Scientist: The target is a WYL domain-containing protein from Desulfovibrio, with the sequence: MEMEEEPFEVSLRFAPEAATYAAERRWSRDQRCEMHDDGSVRLPIRAHNEAECLSWVLGFADRAQALAPDWLRREVKKTVYAMARLCHTPRKPADTAESGGSPAAACSLRLRE

The starting minibinder is: SRLLERVERRAERKMALVARLEPERRSNLRAAFIFNDLNVRAVRALERKASAAERRELRRALERFREALERRGGSDFPLFLIQIDYDIEDLRQ

Co-folded model of the target and the binder:
């Protein structure tokens, strides 16, 4: 089975509050930014990993919109709906009491200099 | 570092919104939250010409996060790793 992924094109639109950040970073070698009059930026980039790309887009929340490819748009939409479902689900009593965990057990390893 | 730990706690609060996603997708989204937080901090620190001490603290947080991504499978995060390396070099100046 072929394990190496082919690169693929992704197109995002960044809202004005994220546009400068998006335009000033070099996300790929061939990147071209389209600055728009409303302050938004369209950014086509070449990506190499679908799971990373999905997570990257979701990390911007409502400040980035996936424009292409269609599978990315569908995965973002599906994830957002799953999150909205959780917002409508009542919390379980156990979750309000922080079941079983201490803050230290839930934290990443503290770094020492 | 204390900065990375704070950034990780912010990411964990956001993870409550995705508690029912598959474990791998949750793990990747956690990484994306941490990456975006640190990357924005790096850009802002450079824009406001943050002190050498502040830049060193942020650089150390980025280095530790980079190590964590490499341990999970560096080939899974080509975009994040490249951007982190840019940030680390920019903050060294």
């Amino acid at each position: 089975m072929e394990m190496e992924e082919e690169p693929f094109e992704v197109s995002l639109r960044f809202a004005p509050e994220a546009a400068t950040y998006a335009a000033e970073r070099r996300w790929s070698r061939d990147q071209r930014c389209e600055m728009h009059d409303d302050g938004s930026v369209r950014l086509p980039i070449r990506a190499h990993n679908e799971a990373e790309c999905l997570s990257w887009v979701l990390g911007f929340a409502d400040r980035a919109q996936a424009l292409a490819p269609d599978w990315l748009r569908r995965e973002v939409k599906k994830t957002v709906y799953a999150m909205a479902r959780l917002c409508h689900t009542p919390r379980k009593p156990a979750d309000t009491a922080e079941s079983g965990g201490s803050p230290a057990a839930a934290c990443s390893l503290r770094l020492r200099e | 570092s204390r900065l990375l730990e704070r950034v990780e706690r912010r990411a964990e609060r956001k993870m409550a919104l995705v508690a029912r996603l598959e474990p791998e997708r949750r793990s990747n989204l956690r990484a994306a939250f941490i990456f975006n937080d640190l990357n924005v901090r790096a850009v802002r620190a450079l824009e406001r010409k943050a002190s050498a001490a502040e830049r060193r603290e942020l650089r150390r947080a980025l280095e530790r996060f980079r190590e964590a991504l490499e341990r999970r499978g560096g080939s899974d995060f080509p975009l994040f790793l490249i951007q982190i390396d840019y940030d680390i070099e920019d903050l060294r100046q």

Colleague: Every structure and every effect on binding here is a computational prediction, not the result of an experiment.

Scientist: The first trial pairs R20->G, in a binder loop, with L79->N, in helix 4. What happens?

Colleague: It ranks better and becomes the parent, the design that further replacements build on. The start has no reliable placement, so there are no old contacts to compare. Now G20 grazes target L86, while N79 rests on target W27, hydrogen-bonds to the backbones of R46 and H48, and bonds through its own backbone to E52. This trial alone cannot divide the credit.

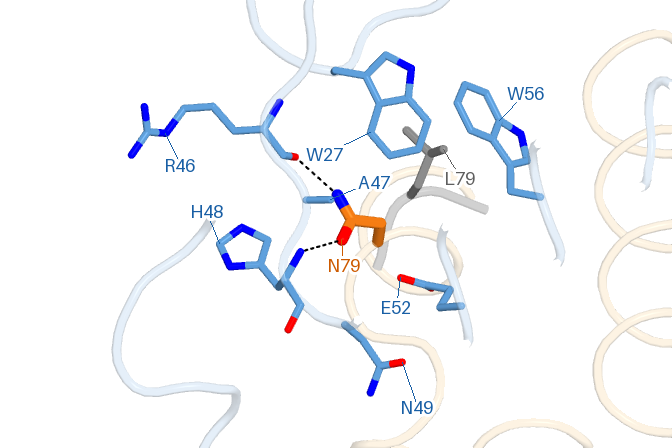
L79->N near target W27, R46, H48 and E52, with the old side chain gray, the new one orange and target residues blue. Throughout, dashed lines are the polar contacts of just the one model drawn; the discussion ignores those that don't recur across predictions.

Scientist: What if N79->L restores the leucine?

Colleague: The ranking hardly moves, and the parent keeps N79. Leucine retains the backbone bond to target E52 and trades the other contacts for packing against W56 as the pose shifts. Since either residue serves, R20->G probably accounts for the earlier gain.

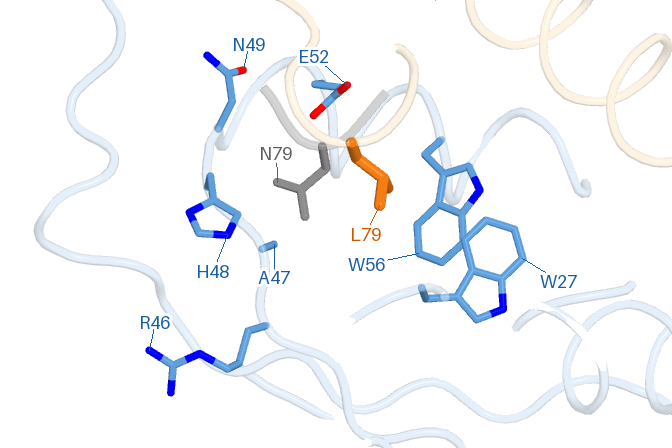
N79->L beside target H48, E52 and W56.

Scientist: And R25->V, in the binder's helix 2?

Colleague: It comes out about level and is not kept. Valine gives up a salt bridge to target E75 and a hydrogen bond to T79. Binder L21 meanwhile settles against target A82 and L86, which may compensate.

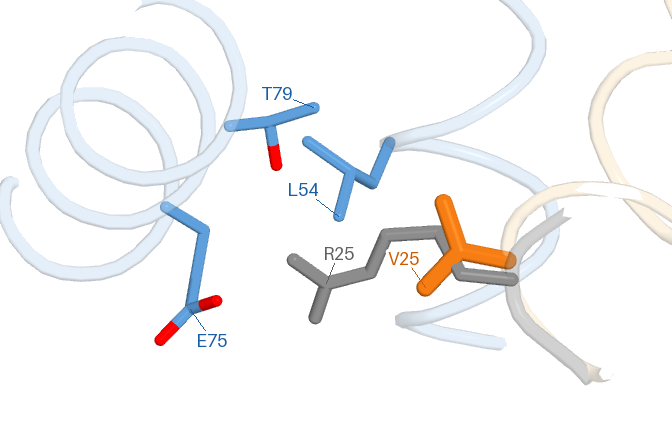
Binder R25->V near target L54, E75 and T79.

Scientist: How does E47->R, further along that helix, fare?

Colleague: The calculation favors it, and it joins the parent. The glutamate lies against target E24, putting like charges together, whereas arginine forms a salt bridge there. Turning repulsion into attraction is the likely benefit, though other contacts also change, including a new bridge from binder E89 to target R26.

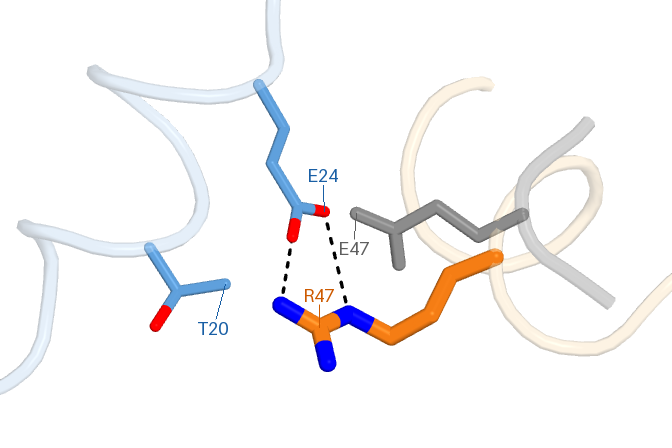
E47->R beside target T20 and E24.

Scientist: What about V40->F, also in helix 2?

Colleague: That ranks better and is carried forward. Valine contacts target Y21, and phenylalanine keeps that contact while reaching E113. A larger, aromatic side chain plausibly covers the tyrosine more fully, outweighing the hydrogen bonds that binder N36 and N39 lose.

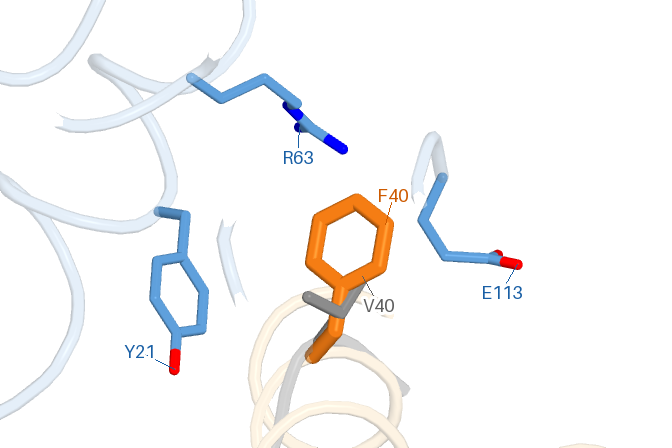
V40->F among target Y21, R63 and E113.

Scientist: What does D90->Y do in helix 4?

Colleague: It ranks far worse, so D90 stays. Aspartate forms salt bridges with target R25 and R26, while tyrosine only brushes the former, and binder E89 loses its bridge too. These adjacent arginines appear to prefer a negative partner to a neutral ring.

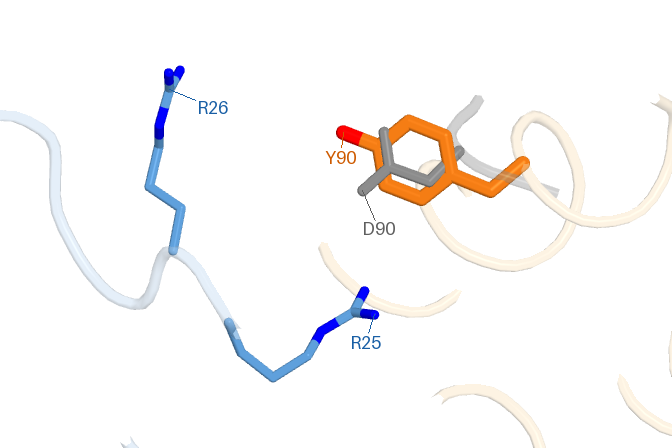
D90->Y facing target R25 and R26.

Scientist: And L46->Y, in helix 2?

Colleague: The calculation strongly disfavors it. Leucine lightly touches target R25, and tyrosine finds no lasting contact. Binder N39 and R47 lose packing against target Y21 and T20, respectively. The bulkier ring may disturb how the helix sits, but its own contacts do not explain so large a drop.

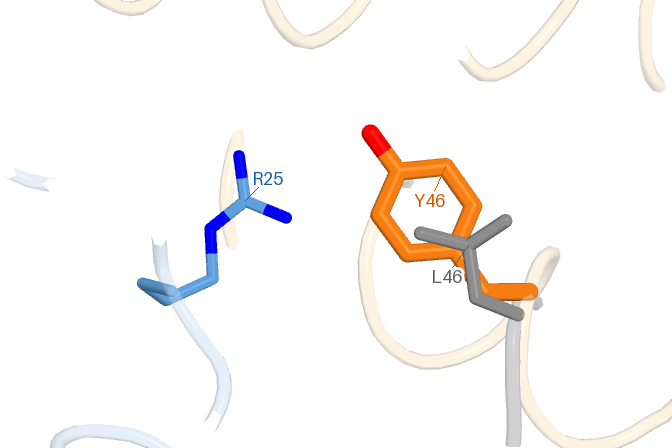
L46->Y near target R25.

Scientist: Suppose D87->W and D90->K go into helix 4 together?

Colleague: The pair ranks far worse than the parent. Binder D87 loses its salt bridge to target R25, and D90 its bridges to target R25 and R26. Tryptophan merely skims target E24, and lysine holds nothing steadily. Removing acids and adding a positive charge beside arginines is probably costly, though neither replacement can be blamed alone.

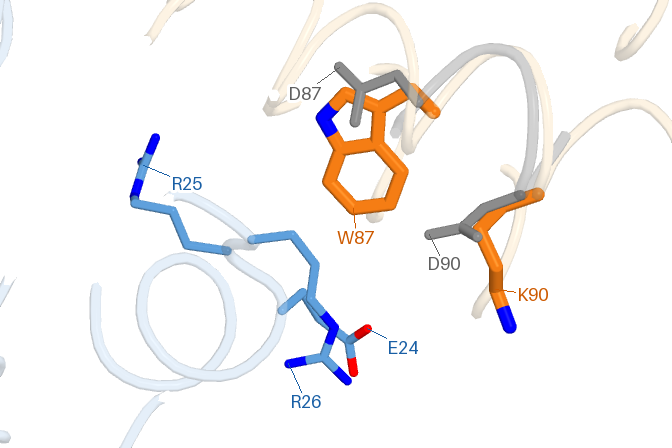
D87->W and D90->K near target E24, R25 and R26.

Scientist: How does N79->E compare?

Colleague: It is heavily disfavored. Glutamate keeps hydrogen bonds to target H48 and E52 but loses asparagine's bonds to the backbones of R46 and H48. Leucine manages without those, so the likelier problem is a negative charge close to target E52.

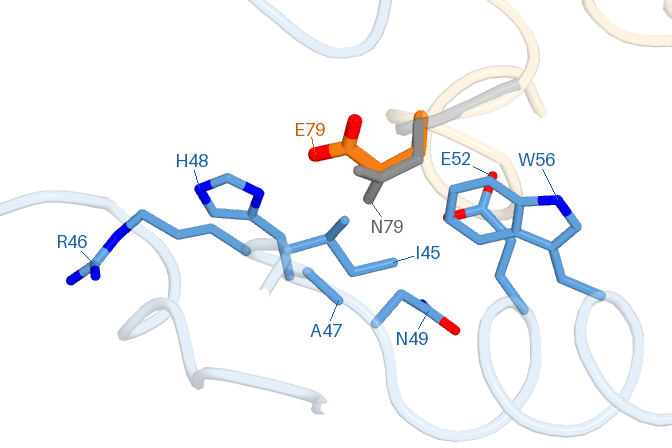
N79->E among target R46, H48 and E52.

Scientist: What comes of R47->V?

Colleague: It ranks far worse, and R47 remains. Arginine lies against target T20 and pairs with E24, whereas with valine the binder can no longer be placed reliably. A short, uncharged side chain cannot make that salt bridge, which suggests the bridge is an anchor.

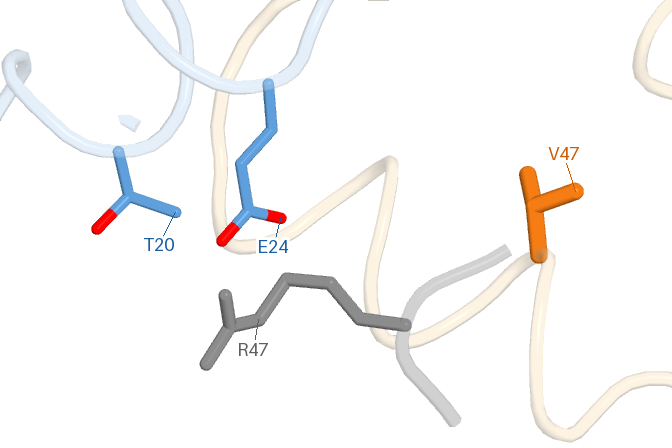
R47->V laid onto the parent's pose, beside target T20 and E24.

Scientist: And N79->S?

Colleague: Serine ranks worse. It hydrogen-bonds to target H48 and E52, but lacks asparagine's bonds to the target backbone and its packing against A47 and E52. Perhaps it is too small for a space that asparagine or leucine can fill.

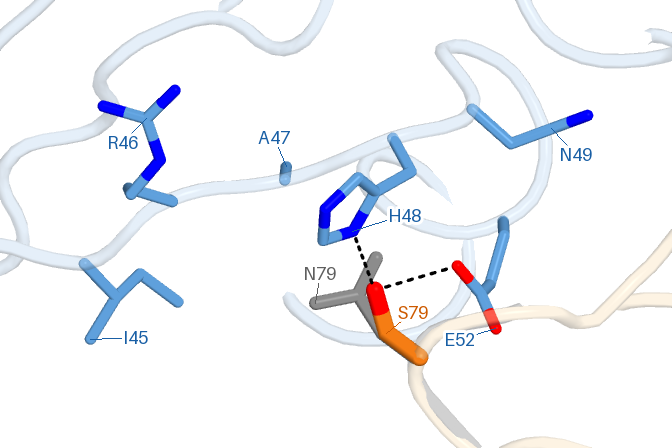
N79->S near target R46, A47, H48 and E52.

Scientist: What about K14->R in helix 1 with F80->Y in helix 4?

Colleague: Together they make little difference, and neither is kept. Tyrosine preserves phenylalanine's packing against target E52 and W56 and its backbone bond to E52, so either ring seems to fit. At binder position 14, lysine's contact with target L111 gives way to a light touch on L111 and R112.

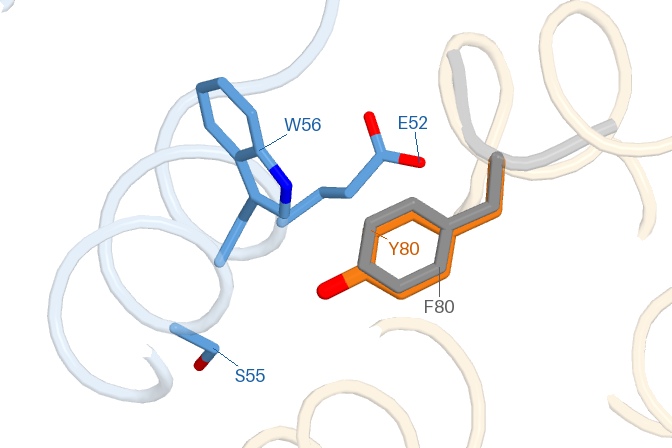
F80->Y beside target E52, S55 and W56.

Scientist: How does Y86->F, in helix 4, turn out?

Colleague: It roughly ties with the parent, which keeps Y86. Both rings lie on target R26 and W27, and phenylalanine also meets S28. The ring apparently matters more to this target loop than the hydroxyl does.

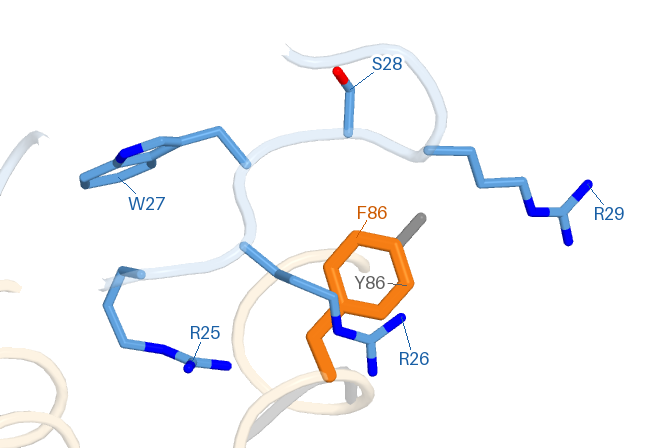
Y86->F against target R26, W27 and S28.

Scientist: And L29->Y, in helix 2?

Colleague: That is disfavored. Tyrosine contacts target S55 and L58 as leucine does, but the pose shifts, separating binder V18 from target M83 and breaking the bridge from binder R25 to target E75. The ring may be too large to fit without displacing its neighbors.

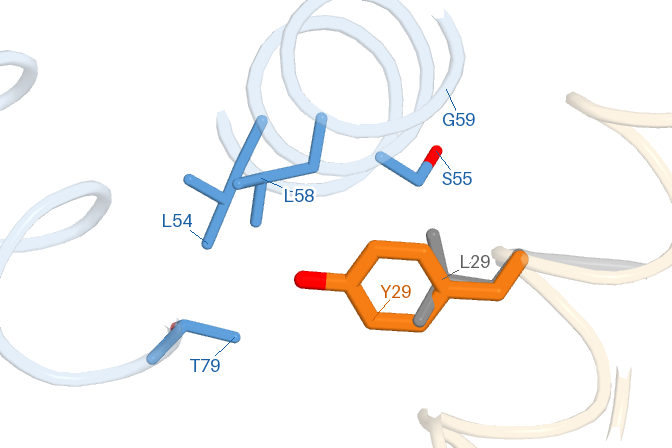
L29->Y against target S55 and L58.

Scientist: What happens with N39->G, in the same helix?

Colleague: It ranks better and gives a new parent. Asparagine hydrogen-bonds to target Y21 and rests against Y21 and R25, while glycine scarcely reaches either. However, binder N36 regains a hydrogen bond to the backbone of target G59, and binder F40 now meets target F60. Glycine usually destabilizes a helix, but here the room it frees may let the neighbors seat more closely.

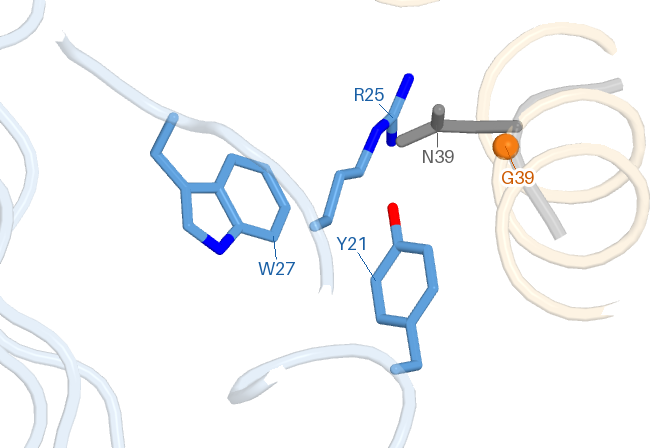
N39->G near target Y21, R25 and W27.

Scientist: What about E22->W, in a binder loop?

Colleague: The calculation disfavors it, so E22 stays. Neither side chain has a stable contact with the target. Binder L29 loses its packing against target S55, but the contacts offer no clear cause.

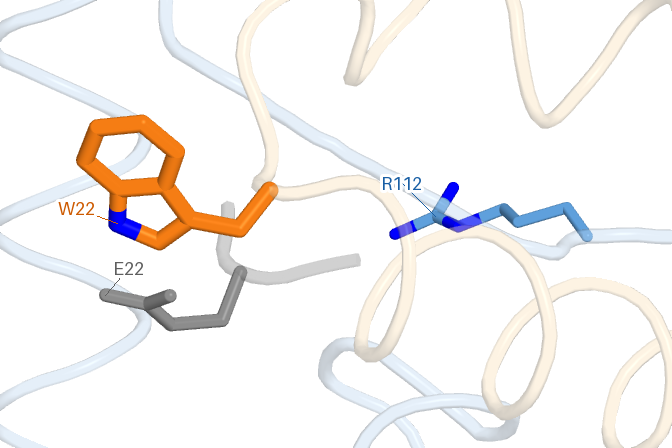
E22->W with target R112.

Scientist: And binder R26->V in helix 2, together with F77->L in a loop?

Colleague: That combination ranks worse and is dropped. Position 26 makes no lasting target contact either way, and leucine sits on target E52 as phenylalanine does. Binder L17 and F33 gain contacts near the target's C-terminus, while binder R25 loses its bridge to target E75. Nothing here singles out either replacement.

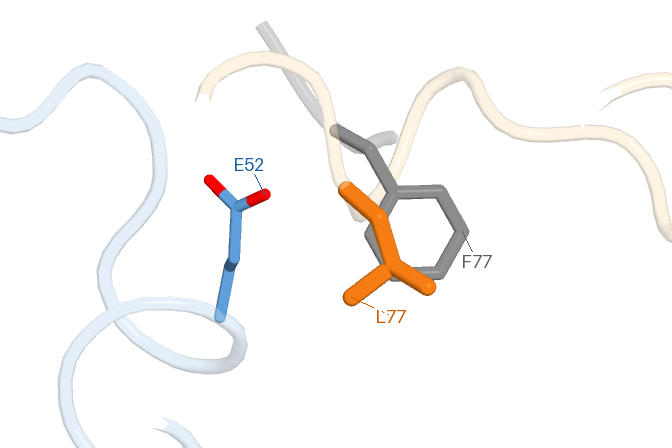
F77->L beside target E52.

Scientist: How does E89->W, in helix 4, do?

Colleague: The ranking is essentially unchanged, and the parent stands. Glutamate's salt bridge to target R26 becomes a glancing tryptophan contact. That bridge seems dispensable, perhaps because binder D90 pairs with the same arginine.

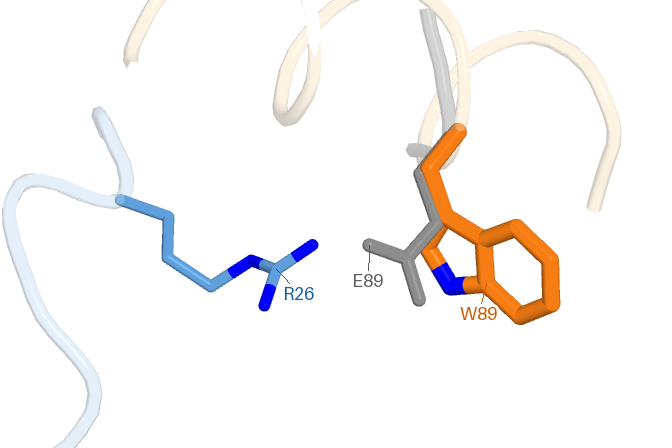
E89->W beside target R26.

Scientist: Which design is best overall?

Colleague: The one carrying R20->G, L79->N, E47->R, V40->F and N39->G. It ranks far better than the start, and its interface is predicted with confidence. Its sequence is: SRLLERVERRAERKMALVAGLEPERRSNLRAAFIFNDLGFRAVRALRRKASAAERRELRRALERFREALERRGGSDFPNFLIQIDYDIEDLRQ

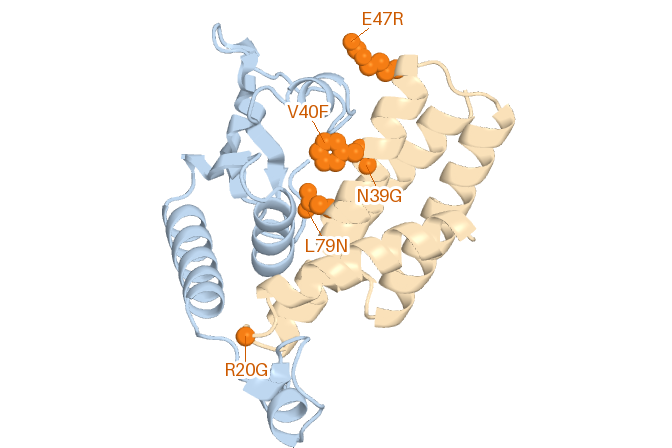
The final complex, with the target pale blue, the binder pale orange and side chains that differ from the start as orange spheres.

Scientist: So what does this target want from a binder?

Colleague: The predictions favor matched charges along helices 2 and 4: arginine at binder position 47 against target E24, and acids at 87 and 90 against target R25 and R26. They also favor phenylalanine at 40, against target Y21, F60 and R63, with glycine next door at 39 and probably at 20.

In the modelled interface, aromatic rings at binder positions 80 and 86 cover target W56 and W27, respectively, and either phenylalanine or tyrosine serves. Leucine at 29 suits target S55 and L58, while position 79 accepts asparagine or leucine.

The calculation disfavors glutamate or valine at binder position 47, glutamate or serine at 79, and losing the acid at 90. Extra bulk is also disfavored at 22, 29 and 46, even where the side chain hardly meets the target.